Substitutions in a minibinder against a Clostridiaceae CoA-binding domain-containing protein

Target sequence: MEISEFKSKKIWAVVGSIHNKEKFAYKIYKFLQEKGYIVYPVDPSGKSIDGKKSYTSLLELPEIPDAVDMVINPVKGVEYINQIKQLEIKYLWFQPGAESMELIERASSSGINVVYNKCVLVEFK

Starting binder, 63 residues: SFFLDFFEEFKKFSDDSDVFIEYVLIYDEFIKKGGTYEILKNKLIKRFPEMEKTIKREFSFLN

Predicted starting complex, target first:
Amino acid sequence: MEISEFKSKKIWAVVGSIHNKEKFAYKIYKFLQEKGYIVYPVDPSGKSIDGKKSYTSLLELPEIPDAVDMVINPVKGVEYINQIKQLEIKYLWFQPGAESMELIERASSSGINVVYNKCVLVEFK
Amino acid sequence: SFFLDFFEEFKKFSDDSDVFIEYVLIYDEFIKKGGTYEILKNKLIKRFPEMEKTIKREFSFLN
């Protein structure tokens, strides 16, 4: 599991309540943009983010991201794991609390590189 | 490790991912700034007062 490989990926999706500026999903979205990544906001609510369209699924994105940052509880995260597998995305980062053993195993068994128990705000600074 | 053991206790109290991310940030600051476990305990209690009993139990090794 190599953090450096994740840092080298250029197109990211962030999955979570990004419409809410008080939530870490929003803060991570902005942080990754400031670091120079192309970042698509995926928010189950479908609400606008900074006056711009968000997406409700990874399948709606105009391009396939190289990596996904999961900032959503594991119950809601199941759907997005299925989409990650369908799109053959190989880099998945669970923010603290977004993971479960089941989700980690589902992703890992499909050949996905998984990070958990770590935060991009710490590791990418 | 203390980080992982305490993290698992957080999972029993909350489904809110923000709580877990905040714990990671507090712990990262503790590692980087250097400090005592007493200071870390007090910061966690101040931020998560609803978990005070759990935090005191996990830090009982200080007594």

The site on this CoA-binding domain-containing protein combined a hydrophobic surface, formed by the helical residues F24, L121 and V122, with a loop running from Q95 to E99 and flanking lysines at K23 and K125. All structures and effects described here were computed, and none was measured experimentally.

The binder's second helix supplied most of the contacts, laying F20, I21, V24 and L25 across the loop and the hydrophobic surface. Binder D16 and D18 paired with target K23, and binder D28 with target K125. From the first helix, F7 rested on target P96 and N117, and K11 paired with target E99. This design was the first template, meaning the best design so far, on which each trial was built and against which it was judged.

Trial 1 substituted I to E at position 21 and ranked worse. The isoleucine had sat among target F24, Q95 and P96, and the variant could not be placed reliably. Burying a carboxylate on that largely nonpolar surface would probably cost hydration with no countercharge in return.

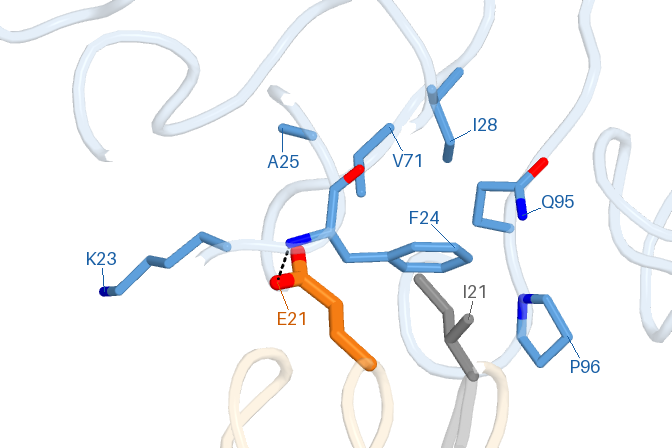
I to E at position 21 near target F24, Q95 and P96, with the old side chain gray, the new one orange and target residues blue. Each close-up shows one of several predicted models, with close polar atoms joined by dashes; only those that persist from model to model count as bonds in the text.

Trial 2 combined F to I at position 7 with D to F at position 18, and was predicted to weaken binding. At the start of the second helix, D18 had formed a salt bridge with target K23 and a hydrogen bond to the backbone of target F24, neither of which a phenyl ring can make. With F7 also changed and no dependable model of the complex, the blame could not be divided.

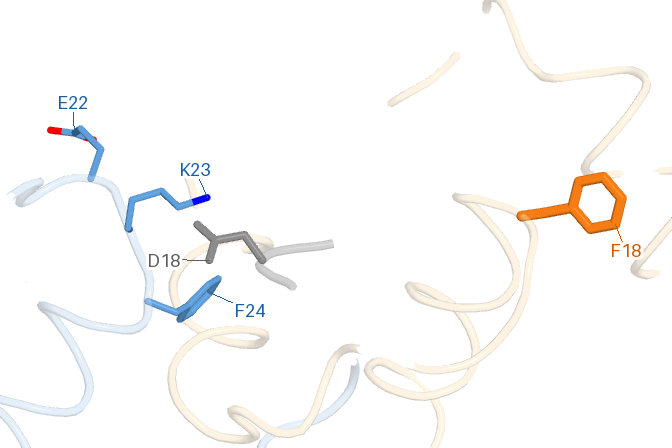
D to F at position 18, overlaid on the template's pose beside target E22, K23 and F24.

In trial 3, L to F at position 25 and K to Y at position 32 were together expected to reduce affinity. Binder L25 had fitted against target F24 and L121, while K32 lay unfavorably close to target K125. The larger ring may have fitted poorly enough to outweigh any relief of that repulsion, but the variant's placement was uncertain.

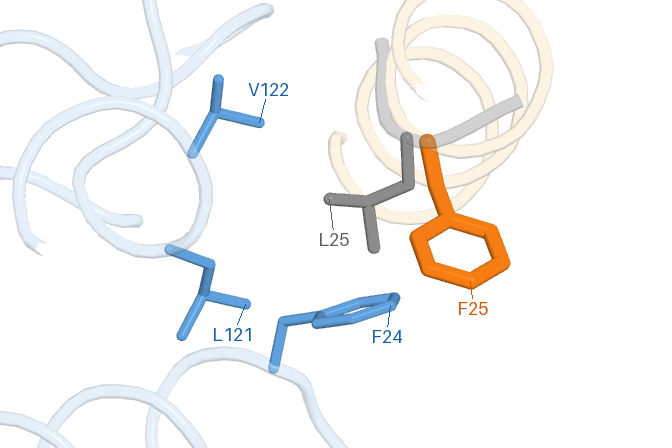
L to F at position 25, overlaid on the template's pose beside target F24, L121 and V122.

Trial 4, F to L at position 3 with D to F at position 18, ranked worse. Binder F3 had only grazed target N117, so the loss of the aspartate's polar contacts seemed the likelier cause. No reliable binding mode emerged, however, and a role for F3 in the fold remained possible.

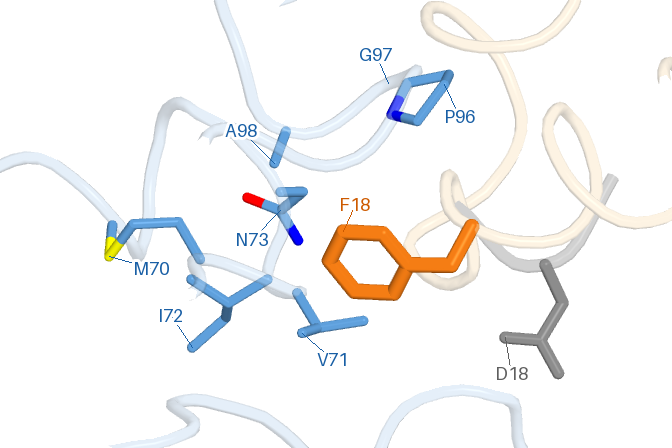
D to F at position 18, drawn with target residues including V71, N73, P96 and G97.

Weaker binding was predicted for trial 5, which made D to E at position 16 and D to I at position 18. Both aspartates had paired with target K23. Glutamate kept the charge in the binder's loop, whereas isoleucine offered neither charge nor a side-chain hydrogen bond. That pointed toward position 18, though the complex was too uncertain to confirm it.

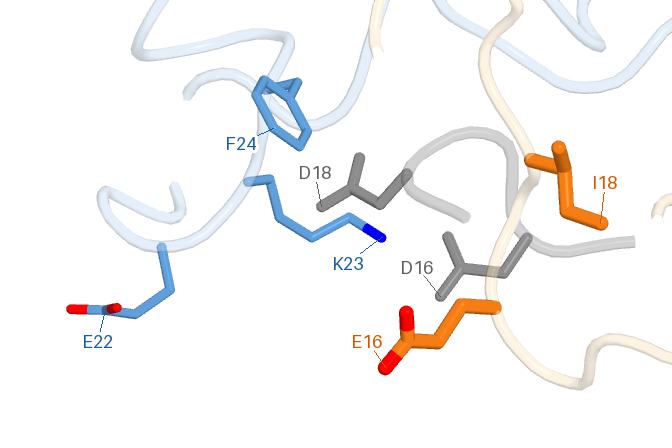
D to E at position 16 and D to I at position 18, overlaid on the template's pose near target K23 and F24.

Trial 6 introduced D to E at position 28 and K to E at position 32, and ranked about level with the template, which was retained. Binder E32 gained a salt bridge to target K125, while E28 still touched target V122 but lost its own bridge to that lysine. One ion pair had apparently been traded for another.

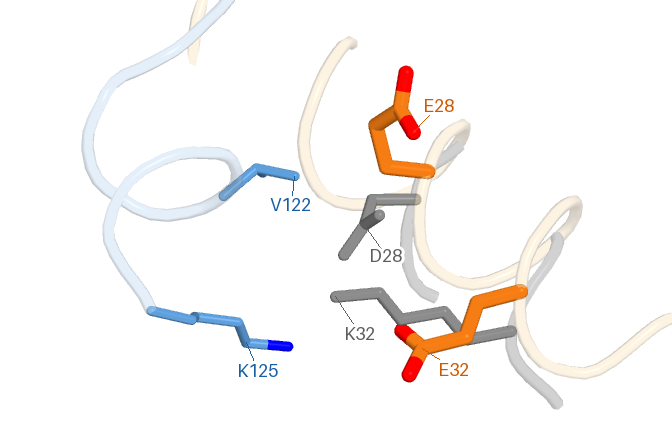
D to E at position 28 and K to E at position 32, with target V122 and K125.

Trial 7, I to V at position 21, was expected to reduce affinity. Valine is just one carbon smaller, yet the variant had no convincing placement. Together with the glutamate result, this suggested that the space between target F24, Q95 and P96 needed both hydrophobicity and enough bulk to fill it.

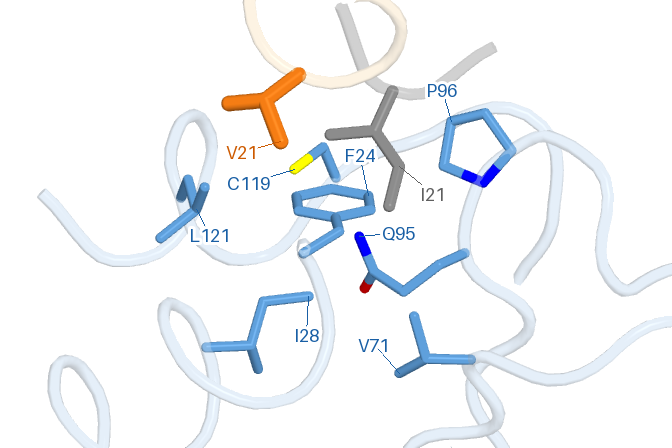
I to V at position 21, among target residues including F24, Q95, P96 and L121.

Trial 8 paired D to W at position 18 with F to I at position 20 and ranked worse. Tryptophan could not reproduce the aspartate's polar contacts with target K23 and F24, and the ring that had covered target P96 and G97 was gone too. Either loss could have mattered, and the modelled complex was too doubtful to separate them.

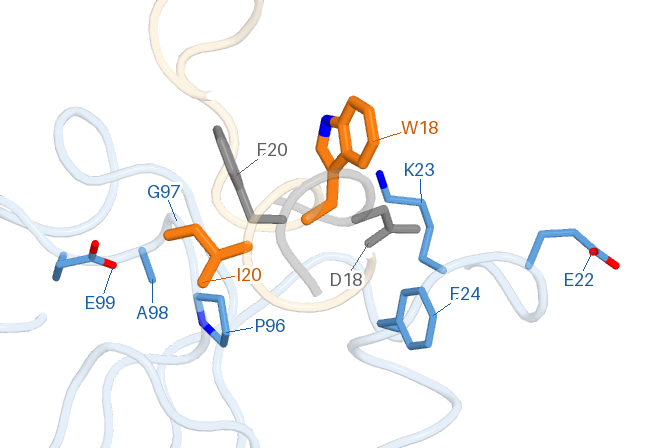
D to W at position 18 and F to I at position 20, overlaid on the template's pose near target K23, F24, P96 and G97.

Trial 9 substituted S to P at position 17 and ranked far better, becoming the template. Serine had only brushed target V71 and P96, whereas proline settled against V71, I72, N73 and G97, engaging two target loops at once. Its nonpolar ring probably filled that space better. Proline is also well suited to the beginning of a helix, where it may have steadied the neighboring binder aspartates.

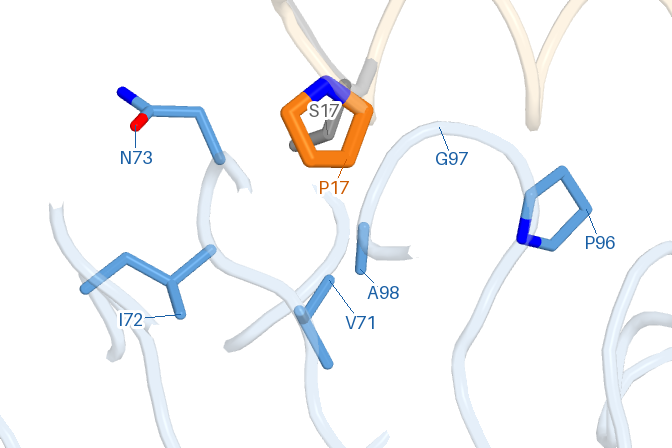
S to P at position 17, with target V71 to N73 and P96 to A98.

In trial 10, F to P at position 20 and K to E at position 32 were predicted to strengthen binding, and both were carried forward. Proline kept the contacts with target P96 and G97, and glutamate turned the repulsion from target K125 into a salt bridge, this time with binder D28 in place. Elsewhere, binder K11 reached target G97 and binder E22 reached target F24, suggesting a small resettling of the interface. Neither substitution could be credited alone.

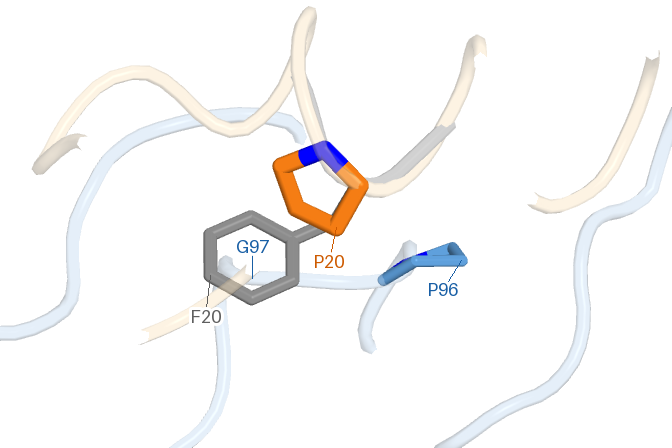
F to P at position 20, beside target P96 and G97.

Trial 11, G to E at position 35, ranked far worse. This loop glycine had made no persistent contact with the target, and the variant could not be positioned with confidence. An effect on the binder's own loop was conceivable, but the contacts did not explain the result.

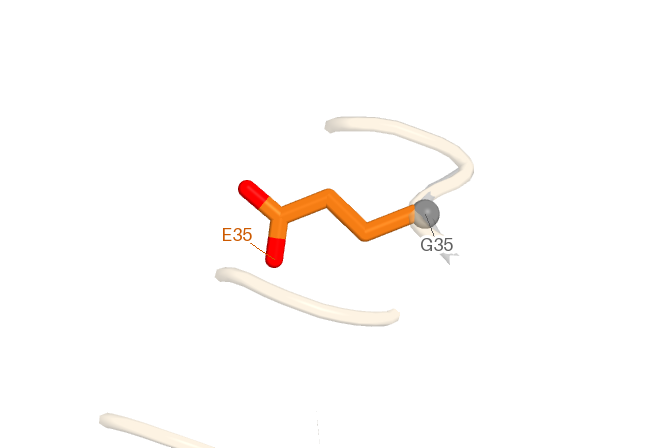
G to E at position 35, overlaid on the template's pose, with no target residue near enough to draw.

Trial 12 made E to D at position 22 and E to G at position 32, and was expected to reduce affinity greatly. The shorter acid still touched target F24, but glycine gave up the salt bridge to target K125. Binder P17 also lost target N73, and binder I21 lost target P96. Glycine may have loosened the second helix, although the aspartate could have contributed.

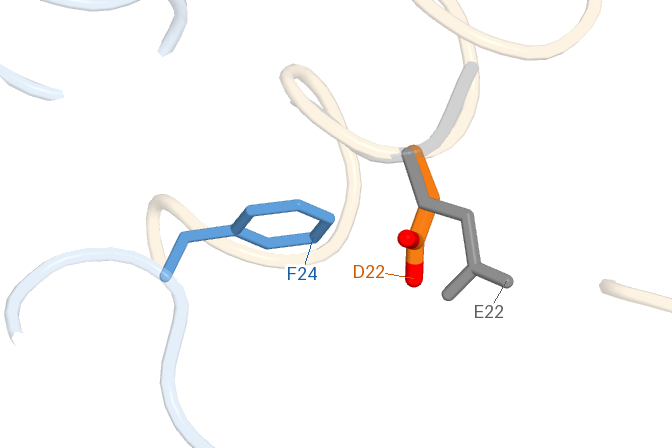
E to D at position 22, beside target F24.

Much stronger binding was predicted for trial 13, F to L at position 7, which became the template. Leucine kept the contact with target N117 and gave up the one with P96. Meanwhile, binder L4 gained target N117 and binder P17 gained target A98. The smaller side chain plausibly let the surrounding residues seat more closely.

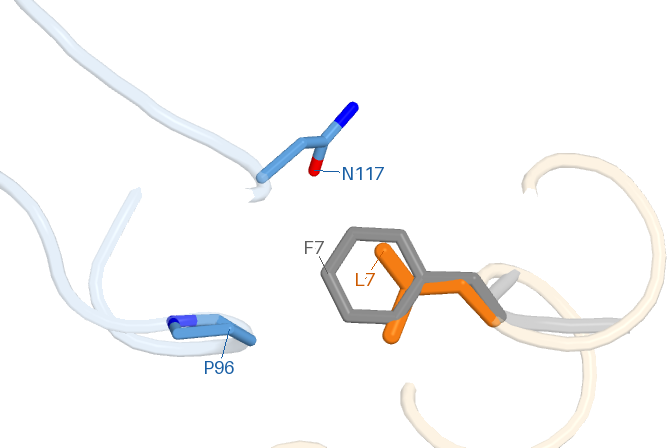
F to L at position 7, with target P96 and N117.

Trial 14 substituted P to I at position 20 and ranked worse. In this template the proline touched only target P96, and isoleucine added G97. However, binder K11 lost its own contact with G97, and binder D16 lost its salt bridge to target K23. The local gain seemed to come at the expense of the wider fit.

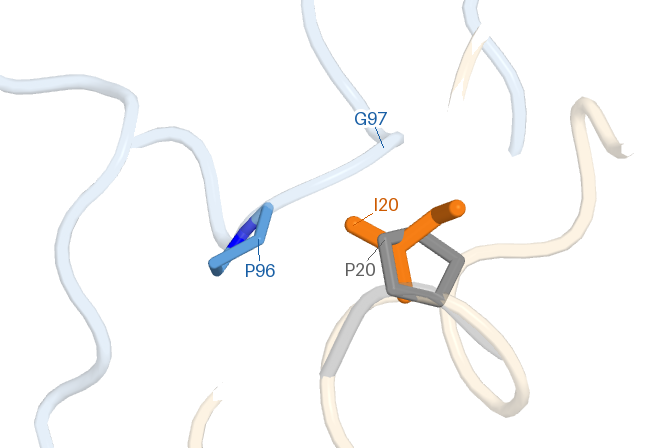
P to I at position 20, beside target P96 and G97.

Trial 15 combined F to L at position 6 with G to E at position 35 and was expected to enhance affinity, so both entered the template. Neither position held a lasting target contact before or after, leaving no direct explanation at the interface. The same glutamate had ranked far worse in trial 11, so its effect may have depended on the leucines now at binder positions 6 and 7.

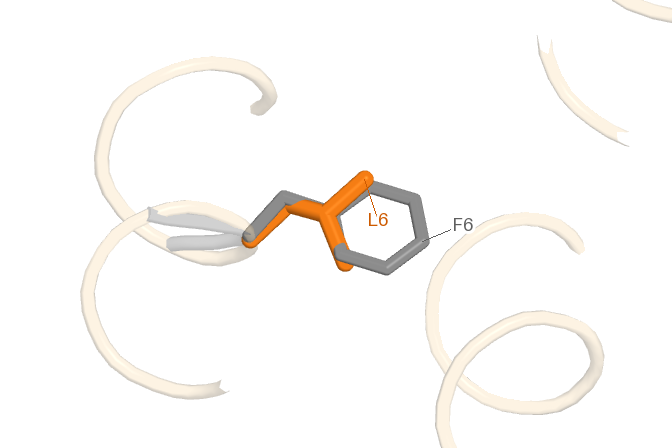
F to L at position 6, with no target residue near enough to draw.

Trial 16, L to G at position 7, was predicted to weaken binding sharply. The contact with target N117 disappeared, and binder P17 lost target N73 and A98. Although leucine had improved on phenylalanine, removing the side chain altogether probably left too little packing and a more flexible first helix.

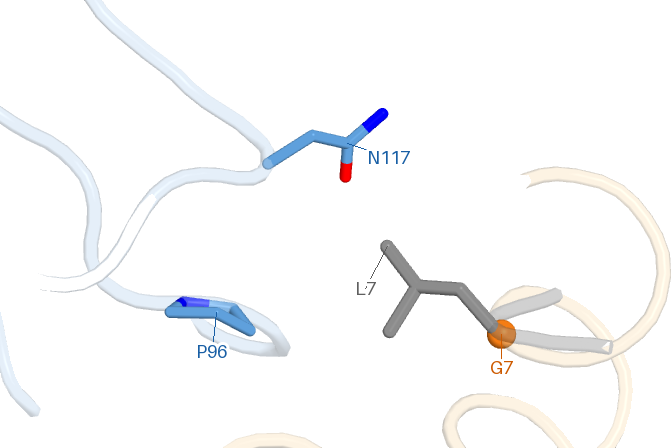
L to G at position 7, with target P96 and N117.

Trial 17 made D to F at position 28 and E to H at position 32, and ranked far worse. Both acids had formed salt bridges with target K125, and the variant had no trustworthy placement. Removing the negative charge facing that lysine was a likely cause, though the two substitutions were not separated.

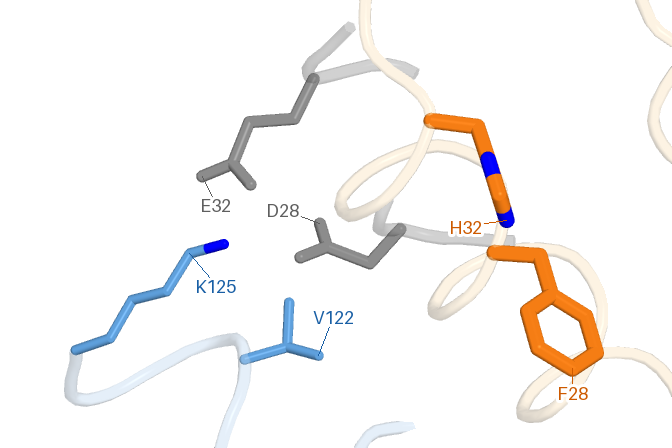
D to F at position 28 and E to H at position 32, overlaid on the template's pose near target V122 and K125.

The best design overall came from trial 15 and ranked far better than the start, with a confidently predicted interface. It carried L6, L7, P17, P20, E32 and E35.

Final sequence: SFFLDLLEEFKKFSDDPDVPIEYVLIYDEFIEKGETYEILKNKLIKRFPEMEKTIKREFSFLN

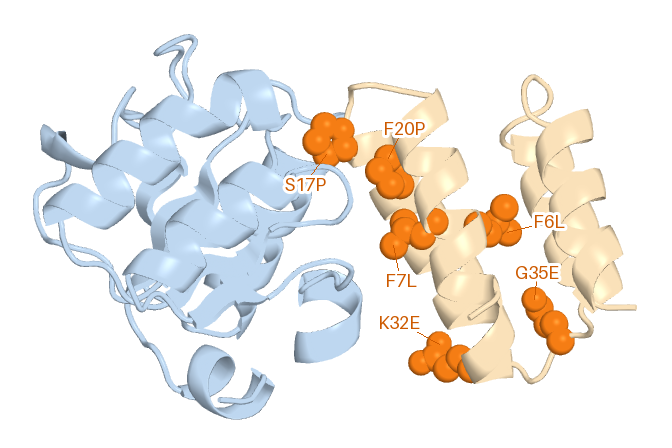
The final complex, with the target pale blue, the binder pale orange and side chains that differ from the start as orange spheres.

Against this target, the predictions favored a nonpolar face on the binder's second helix. That meant proline at 17 against target I72, N73, G97 and A98, proline at 20 and valine at 24 on target P96, isoleucine at 21 between target F24 and P96, and leucine at 25 against target F24 and L121. On the first helix, they favored a medium-sized leucine at 7 beside target N117, with binder K11 retaining its salt bridge to target E99.

They also favored acids at both ends of that face, with binder D16 and D18 toward target K23, and D28 and E32 toward target K125. Every variant lacking D18 ranked worse, although each carried a second substitution. The changes to avoid, by these predictions, were a charged or smaller residue at 21, isoleucine at 20, glycine at 7, and removal of the acids facing either lysine.